# Fitting an antibody Fv to a tetratricopeptide repeat protein

The target is a tetratricopeptide repeat family protein from Orientia tsutsugamushi, possibly just one domain of it: MRLGYIQEAIENYDIAIRYRPNYSEAYYNKGFTLAFLGQLQKAIEHFDLAIKYDPNDATAYCNKGYVLSMLKRYSEAIESCNLAIKYNLNCAEAYYRRGIIFEKLGKHQDAIKNYDIAININLILLKIILKKEYH

The starting antibody Fv is: VH: DVQLQESGPGLVKPSQSLSLTCSVTGYSLMVFALWNWIRQFPGNKLEWMGYIFARDVKSYNPSLKNRVSITRDTSKNQFFLKLNSVTAEDTARYYCTRWLGADVYWGQGTLVTVSA VL: DIVMTQSQKFMSTSVGDRVSITCKASQNIDDYLAWYQQKPGQSPKLLIYSASTRNTGVPDRFTGSGSGTDFTLTINNMKSEDLADYFCQQAKTLPLTFGAGTKLELK

Co-folded model of the target and the binder:
């Protein structure tokens, strides 16, 4: 679906980046917006720039991992989720995403471990995990 | 399947604040989507109230004259609407929605009546 | 704000008819237009986005056309389940705005 106001948001992030080339949040928001628009490869590039200028941003690593998983680049996706967990041990989303990746690789025991960790951090994820029917 | 469920008081007195919760299941708020509040007045008129996007990017309808606040709690997978200084004109069915490409999900809506 | 005008509040129709619902924007919105269907007691459902692209699961009898300021939703071979309110919505600029709706009724 085309959204004209979202395209304007990208232009504004580009202006912000031109005036502050090390502005990690602008790269993060642009990467997020590109992923929202389905431009997954470009989203990864901008998440990488966000990480370059803020290497401790667990959320940027987590979203990069999700985009890599959408591209079926599972090894890289796991590595990005591992980095998200490194910088926030209580990032339930990163464990949940890593569990999904293990499930797609047929590693069901590893998937269950990751789902259990995510649930222990955030019980709300139990409802999400049960809807995925992880068996 | 993404499910959105609105909750909150069905009756609010004039001059008070309206507070609603959208509980999301089947999809994480941390993922690439645009999370909106939209209301439908008696007579079917629809009004976009605002959205929350990305980490904390927000936009609100200027018609609400800064009375509106949208926030989220990713640990609860919930996002919230607060509308201050309500009047009878704020009586409507309130929907939360998720927009991602052609994937457009609406909650069932919750009726809020503003009455003395 | 961009005003979206649906000049037809009500339309009487019969099963099998071809129905055209119009929507006019107060300024150019290119193809940033969506159409929604709302049945009684239900939430709105996205039918058409980008002026002419059918959403997944939407029957071929629904077609969207137009660009710029003048838009049309056409229902070919109208069926009883198509009796609903139809809303246009622009997605070019904030605030997002909706038409007032068009209600299809049986003759």
């Amino acid at each position: 679906m085309r959204l004209g106001y979202i395209q304007e948001a990208i232009e504004n992030y580009d202006i912000a980046i031109r005036y502050r080339p090390n502005y990690s949040e602008a790269y993060y928001n642009k990467g997020f917006t590109l992923a929202f628009l389905g431009q997954l490869q470009k989203a990864i590039e901008h998440f990488d720039l966000a990480i370059k200028y803020d290497p401790n941003d667990a959320t940027a690593y987590c979203n990069k991992g999700y985009v890599l998983s959408m591209l079926k680049r599972y090894s890289e996706a796991i590595e990005s989720c591992n980095l998200a967990i490194k910088y926030n041990l209580n990032c339930a989303e990163a464990y949940y995403r890593r569990g999904i990746i293990f499930e797609k690789l047929g590693k069901h025991q590893d998937a269950i471990k990751n789902y259990d960790i995510a649930i222990n951090i955030n019980l709300i994820l139990l409802k999400i995990i049960l809807k995925k029917e992880y068996h | 399947d993404v499910q959105l469920q609105e909750s909150g008081p069905g009756l609010v007195k004039p001059s008070q604040s309206l507070s609603l919760t959208c509980s999301v299941t089947g999809y994480s708020l941390m993922v690439f989507a645009l999370w909106n509040w939209i209301r439908q007045f008696p007579g079917n008129k629809l009004e976009w109230m605002g959205y929350i996007f990305a980490r904390d990017v927000k936009s609100y309808n200027p018609s609400l004259k800064n009375r509106v606040s949208i926030t989220r709690d990713t640990s609860k997978n919930q996002f919230f609407l607060k509308l201050n200084s309500v009047t009878a004109e704020d009586t409507a069915r309130y929907y939360c929605t998720r927009w991602l490409g052609a994937d457009v999900y609406w909650g069932q809506g919750t009726l809020v009546t503003v009455s003395a | 704000d961009i005003v979206m005008t649906q000049s037809q509040k009500f339309m009487s129709t019969s099963v099998g008819d071809r129905v055209s619902i119009t929507c006019k924007a107060s300024q150019n919105i290119d193809d940033y237009l969506a159409w929604y269907q709302q049945k009684p007691g239900q939430s709105p459902k996205l039918l058409i986005y980008s002026a002419s692209t059918r959403n997944t699961g939407v029957p071929d009898r629904f077609t969207g056309s137009g660009s710029g300021t003048d838009f049309t939703l056409t229902i070919n071979n109208m069926k009883s389940e198509d009796l609903a309110d139809y809303f246009c919505q622009q997605a070019k600029t904030l605030p997002l705005t909706f038409g007032a709706g068009t209600k299809l009724e049986l003759k």

The site spans the target's N-terminal residues and a neighbouring helical face. VL sits mainly against target M1 to Y5. VH covers a hydrophobic patch around target F32, F36 and Y66, which is bordered by the acidic E25, D57 and E93. Residues are numbered sequentially along each chain, not by an antibody numbering scheme.

All structures and effects described here are model predictions, and none has been checked by experiment. Each variant adds one mutation to the running best, initially the starting Fv, and is compared with it.

## The N-terminal arginine and the hydrophobic patch

The first variant changes D to Y at VL position 31, in CDR-L1, where the aspartate forms a salt bridge with target R2. The mutation is predicted to weaken binding greatly. The tyrosine only lies against R2, and a distant backbone hydrogen bond between VH S75 and target N122 disappears. A bulky ring seems a poor substitute for a compact polar partner to the arginine, so the aspartate stays.

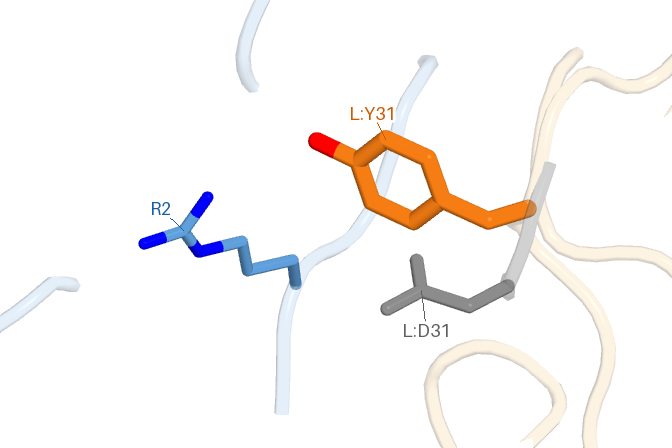
D to Y at VL position 31 beside target R2, with the old side chain gray, the new one orange and target residues blue. Dashes in these pictures mark polar contacts in a single prediction; the description keeps to bonds found in a majority of the models.

Next comes F to M at VH position 32, in CDR-H1. This phenylalanine nestles among target F32, A35, F36, F47, N63, Y66 and V67. Predicted binding weakens sharply, and the variant is dropped. The model cannot place the complex with confidence, so the new contacts are unknown. Methionine is hydrophobic but flexible, and probably cannot fill this aromatic pocket as a rigid ring does.

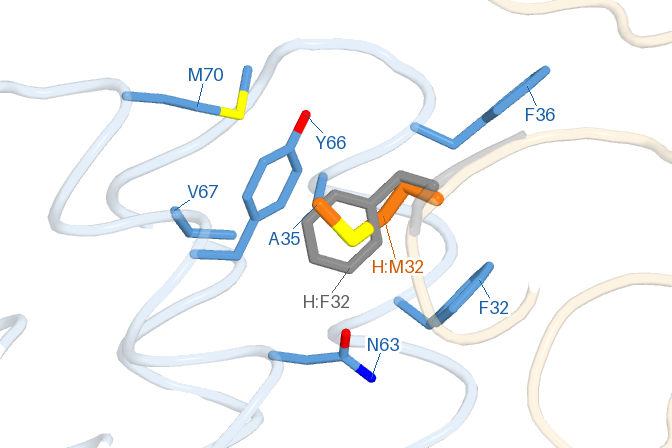
F to M at VH position 32, with target F32, A35, F36, N63, Y66 and V67.

In CDR-H2, another phenylalanine rests on target F32, T33 and F36. Changing F to L at VH position 53 is predicted to weaken binding severely. Again no reliable arrangement emerges. Leucine may lack the broad, flat surface needed to cover the target's rings, and the starting Fv remains the running best.

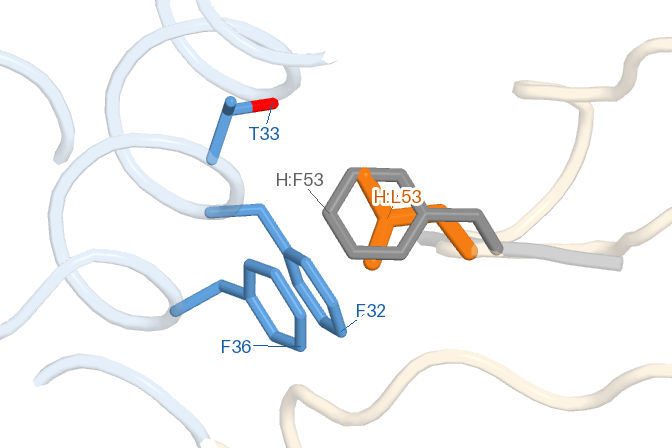
F to L at VH position 53, with target F32, T33 and F36.

The reverse exchange, L to F at VH position 34, alters a CDR-H1 residue that touches target Y5, I6 and F36. The model predicts much weaker binding, and the leucine is kept. The phenylalanine meets the same target residues, so the contacts do not explain the loss, though crowding is possible.

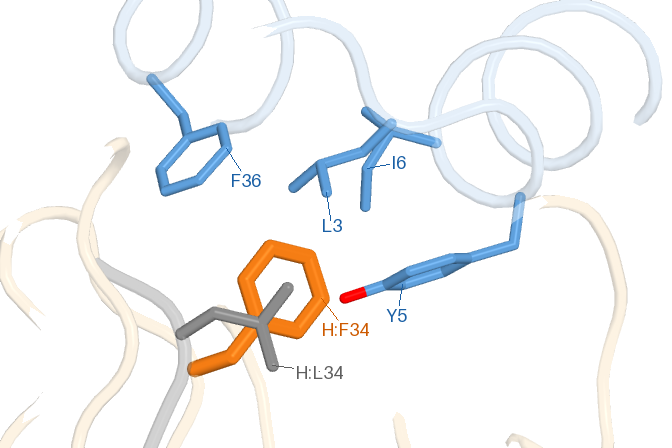
L to F at VH position 34, with target L3, Y5, I6 and F36.

## The N-terminal backbone and the acidic edge

A to I at VL position 91 changes a CDR-L3 residue whose backbone hydrogen-bonds to the backbone of target G4. This variant is predicted to weaken binding by a wide margin and is set aside. The hydrogen bond survives, and the isoleucine also reaches target M1 and L3. Extra contacts need not help: where two backbones lie close together, a branched side chain may fit only with strain.

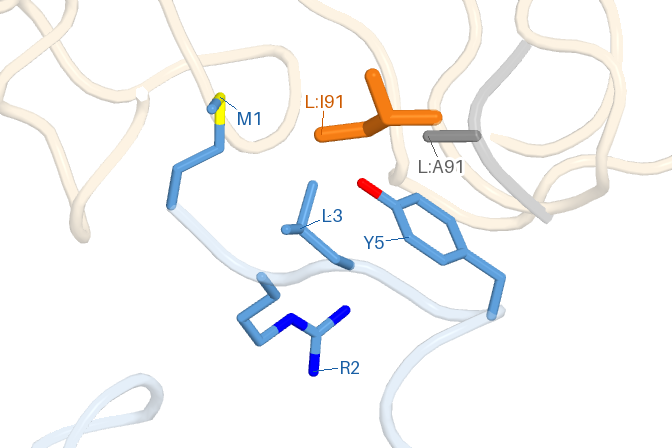
A to I at VL position 91, with target M1, R2, L3 and Y5.

R to L at VH position 55, in CDR-H2, replaces an arginine that forms salt bridges with target E25 and D57 and lies against target Y28. Binding is expected to weaken drastically, so the arginine remains. The predicted complex is too uncertain to read contacts from. The likely cost is the loss of a long, positively charged side chain at an acidic spot.

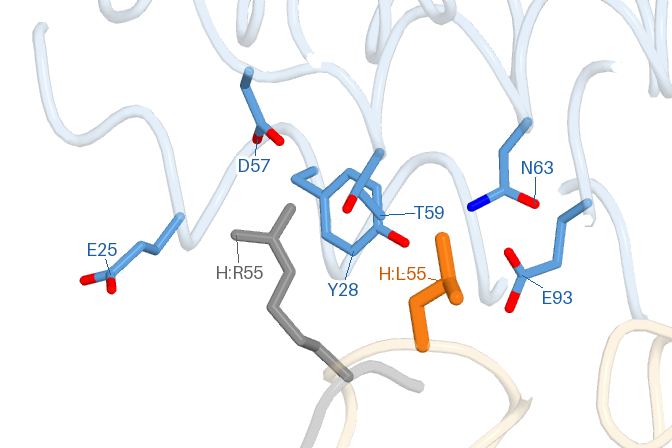
R to L at VH position 55, with target E25, Y28 and D57 among the surrounding residues.

## Around target M1 to Y5

The CDR-H3 tryptophan only grazes target M1, Y5 and F36. Changing W to Q at VH position 99 is predicted to strengthen binding, and this variant becomes the running best. The glutamine brushes the same residues plus target L3, while VH M30 loses contact with target E93. These contacts offer no clear explanation. Perhaps removing a large ring that contributes little lets the neighbouring loops settle.

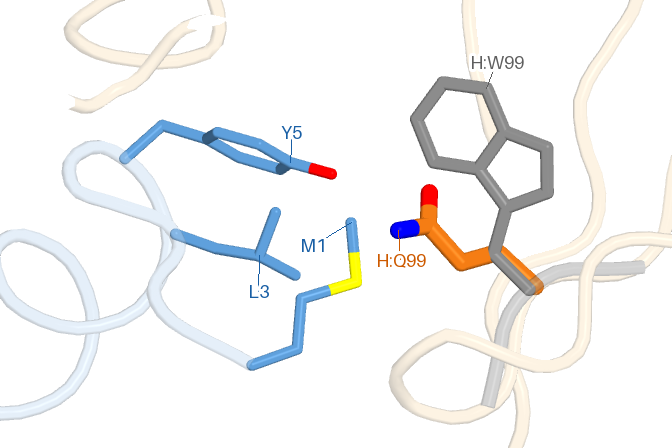
W to Q at VH position 99, with target M1, L3 and Y5.

The following variant changes L to A at VL position 94, in CDR-L3, where the leucine leans on target Y5. Predicted binding is essentially unchanged, and the mutation is not carried forward. The alanine hardly reaches Y5, and VL S50 loses its hydrogen bond to the backbone of target R2. The leucine's contact appears dispensable, possibly because other residues also surround Y5.

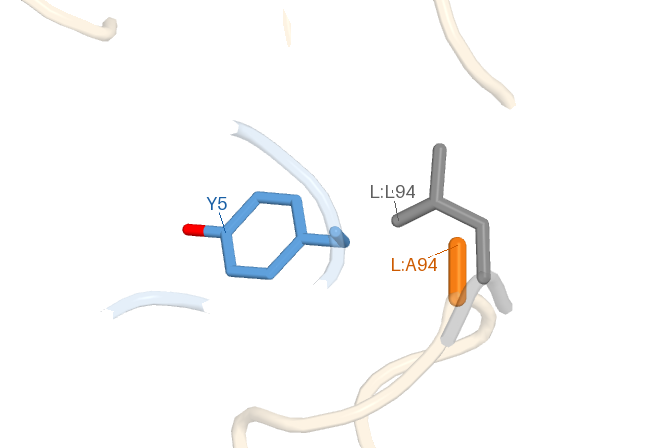
L to A at VL position 94, with target Y5.

Y to W at VL position 32 enlarges a CDR-L1 residue that hydrogen-bonds to target R2 and lies across target R2, L3 and G4. This is predicted to weaken binding. The tryptophan still touches R2 and G4 but gives up L3 and the hydrogen bond, and the bond from VL S50 to R2 also goes. Tyrosine, which is retained, probably matches this stretch better in both shape and polar groups.

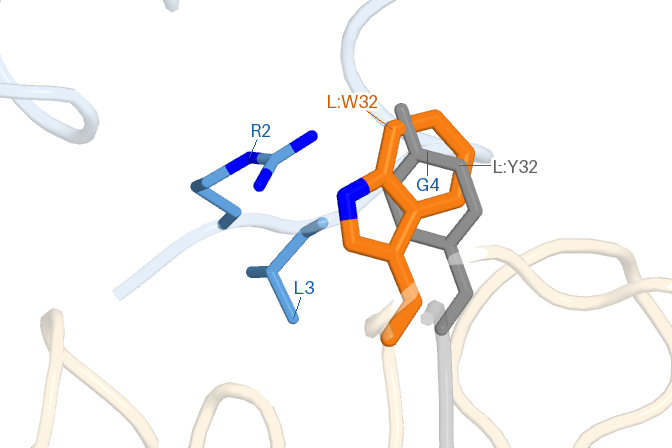
Y to W at VL position 32, with target R2, L3 and G4.

## The CDR-H2 edge

D to R at VH position 56 reverses the charge of a residue with no consistent target contact. The model predicts stronger binding, and the mutation joins VH Q99 in the running best. The new arginine takes over the salt bridge to target E25 from VH R55, which keeps target D57 and gains a backbone hydrogen bond to target N29. VH A54 also meets N29 and VH M30 returns to target E93, although VH L100 leaves target F36. The gain plausibly comes from removing a negative charge near an acidic surface and giving each target carboxylate its own arginine.

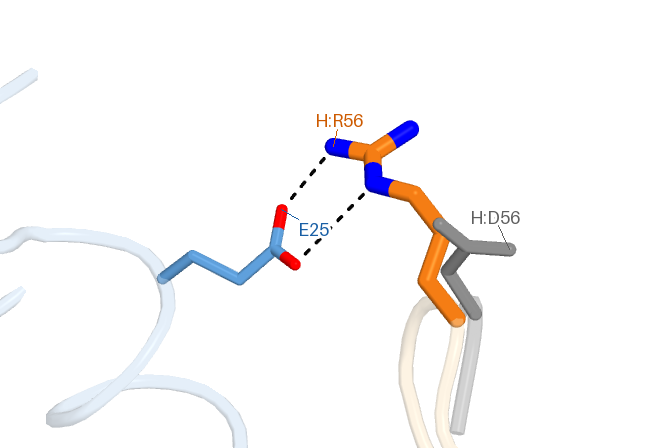
D to R at VH position 56, with target E25.

## The CDR-H1 and CDR-L1 contacts

F to H at VH position 32 returns to the phenylalanine in the pocket lined by target F32, F36 and Y66. The mutation is predicted to weaken binding greatly and is discarded. No trustworthy placement of the Fv results. Histidine is aromatic, but it is smaller and more polar, which probably suits these hydrophobic walls poorly.

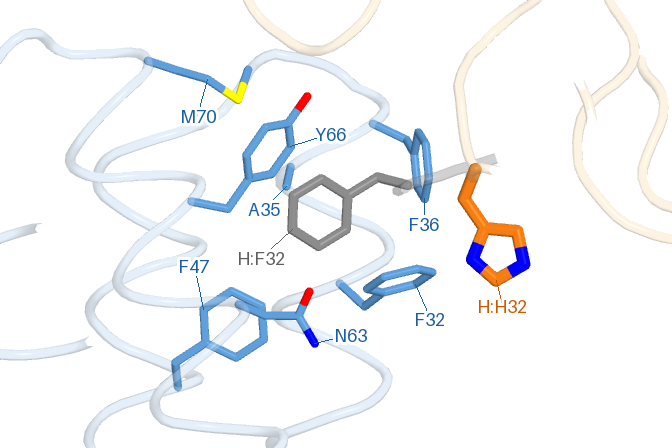
F to H at VH position 32, with target F32, A35, F36, F47, N63 and Y66.

Another variant changes the same pocket residue, F to P at VH position 32. Here too, predicted binding weakens steeply, and the running best stands. Proline touches target F32, A35, F36 and Y66 but no longer reaches F47, N63 or V67. Farther away, VH V57 parts from target N29, VL A91 from target Y5, and VL T93 loses a hydrogen bond to target E8. The short ring likely leaves the pocket underfilled and may also distort the loop.

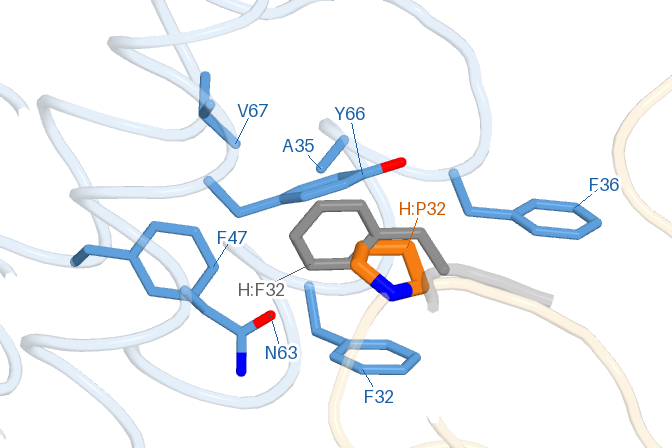
F to P at VH position 32, with target F32, A35, F36, F47, N63, Y66 and V67.

D to N at VL position 31 neutralizes the aspartate paired with target R2. Binding is predicted to stay about level, so the running best keeps its aspartate. The asparagine hydrogen-bonds to R2, while VH L34 loses contact with target I6. Together with the tyrosine variant, this suggests that a small polar partner matters more here than the charge itself.

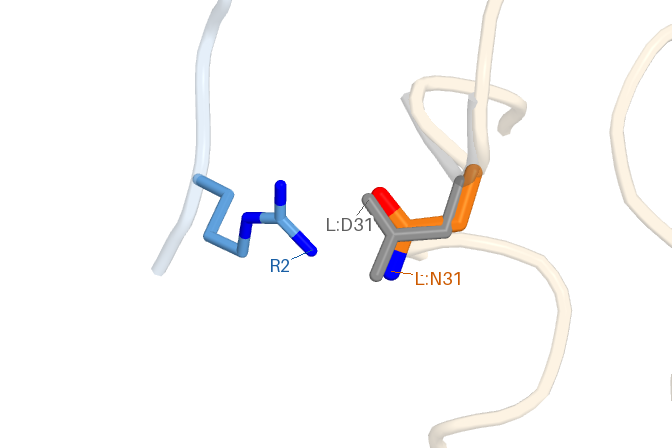
D to N at VL position 31, with target R2.

F to L at VH position 32 puts a branched aliphatic side chain in place of the ring that spans the hydrophobic pocket. It is predicted to weaken binding and is not adopted. Leucine holds on to target F32, A35 and Y66 but loses F36, F47, N63 and V67, and VH L34 slips off target I6. New contacts from VH Q3 to target K131, VH V31 to target E93 and VH L100 to target F36 do not compensate. Leucine costs less than methionine, histidine or proline, yet none seems to offer phenylalanine's combination of size, flatness and hydrophobicity.

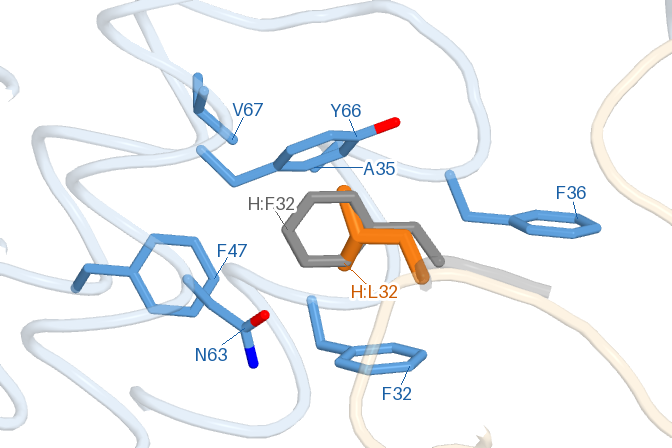
F to L at VH position 32, with target F32, A35, F36, F47, N63, Y66 and V67.

Next door, V to L at VH position 31 lengthens a residue that now only skims target F32, Y66 and R97. The mutation is predicted to strengthen binding and enters the running best. Leucine settles against target N63, Y66 and E93, and the loop's contacts shift. VH Y27 meets target Y66, VH M30 moves from target E93 to C62, VH S28 trades its hydrogen bond with E93 for simple contact, and VH F32 loses target F47. The longer side chain probably fills space at the pocket's rim that valine leaves open.

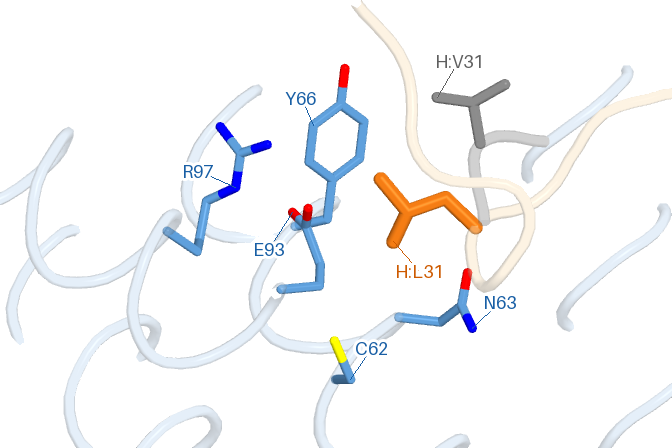
V to L at VH position 31, with target C62, N63, Y66, E93 and R97.

## What this target wants from a binder

The best design overall carries V to L at position 31, D to R at position 56 and W to Q at position 99, all in VH. It is predicted to bind much more strongly than the starting Fv, with a confidently modelled interface.

Its sequence is: VH: DVQLQESGPGLVKPSQSLSLTCSVTGYSLMLFALWNWIRQFPGNKLEWMGYIFARRVKSYNPSLKNRVSITRDTSKNQFFLKLNSVTAEDTARYYCTRQLGADVYWGQGTLVTVSA VL: DIVMTQSQKFMSTSVGDRVSITCKASQNIDDYLAWYQQKPGQSPKLLIYSASTRNTGVPDRFTGSGSGTDFTLTINNMKSEDLADYFCQQAKTLPLTFGAGTKLELK

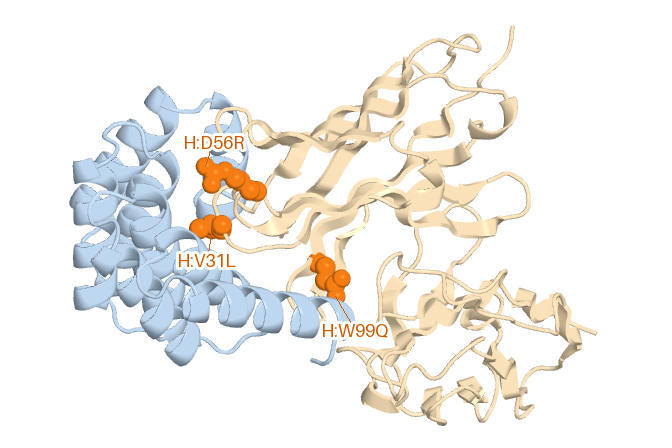
The whole final complex, with the target pale blue, the binder pale orange and the side chains that differ from the start as orange spheres.

On the hydrophobic patch, the predictions favor phenylalanine at VH positions 32 and 53, flanked by leucine at VH positions 31 and 34. At the acidic edge they favor arginine at VH positions 55 and 56, facing target D57 and E25. Along the N-terminus they favor a small polar residue at VL position 31, tyrosine at VL position 32, alanine at VL position 91, and glutamine over tryptophan at VH position 99. VL position 94 tolerates either leucine or alanine.

The predictions argue against replacing either phenylalanine with a smaller, more flexible or more polar residue, and against removing the charge at VH position 55. They also disfavor added bulk at VH position 34 and VL positions 31, 32 and 91. The predicted gains all arise where the original side chain touches the target only lightly or not at all.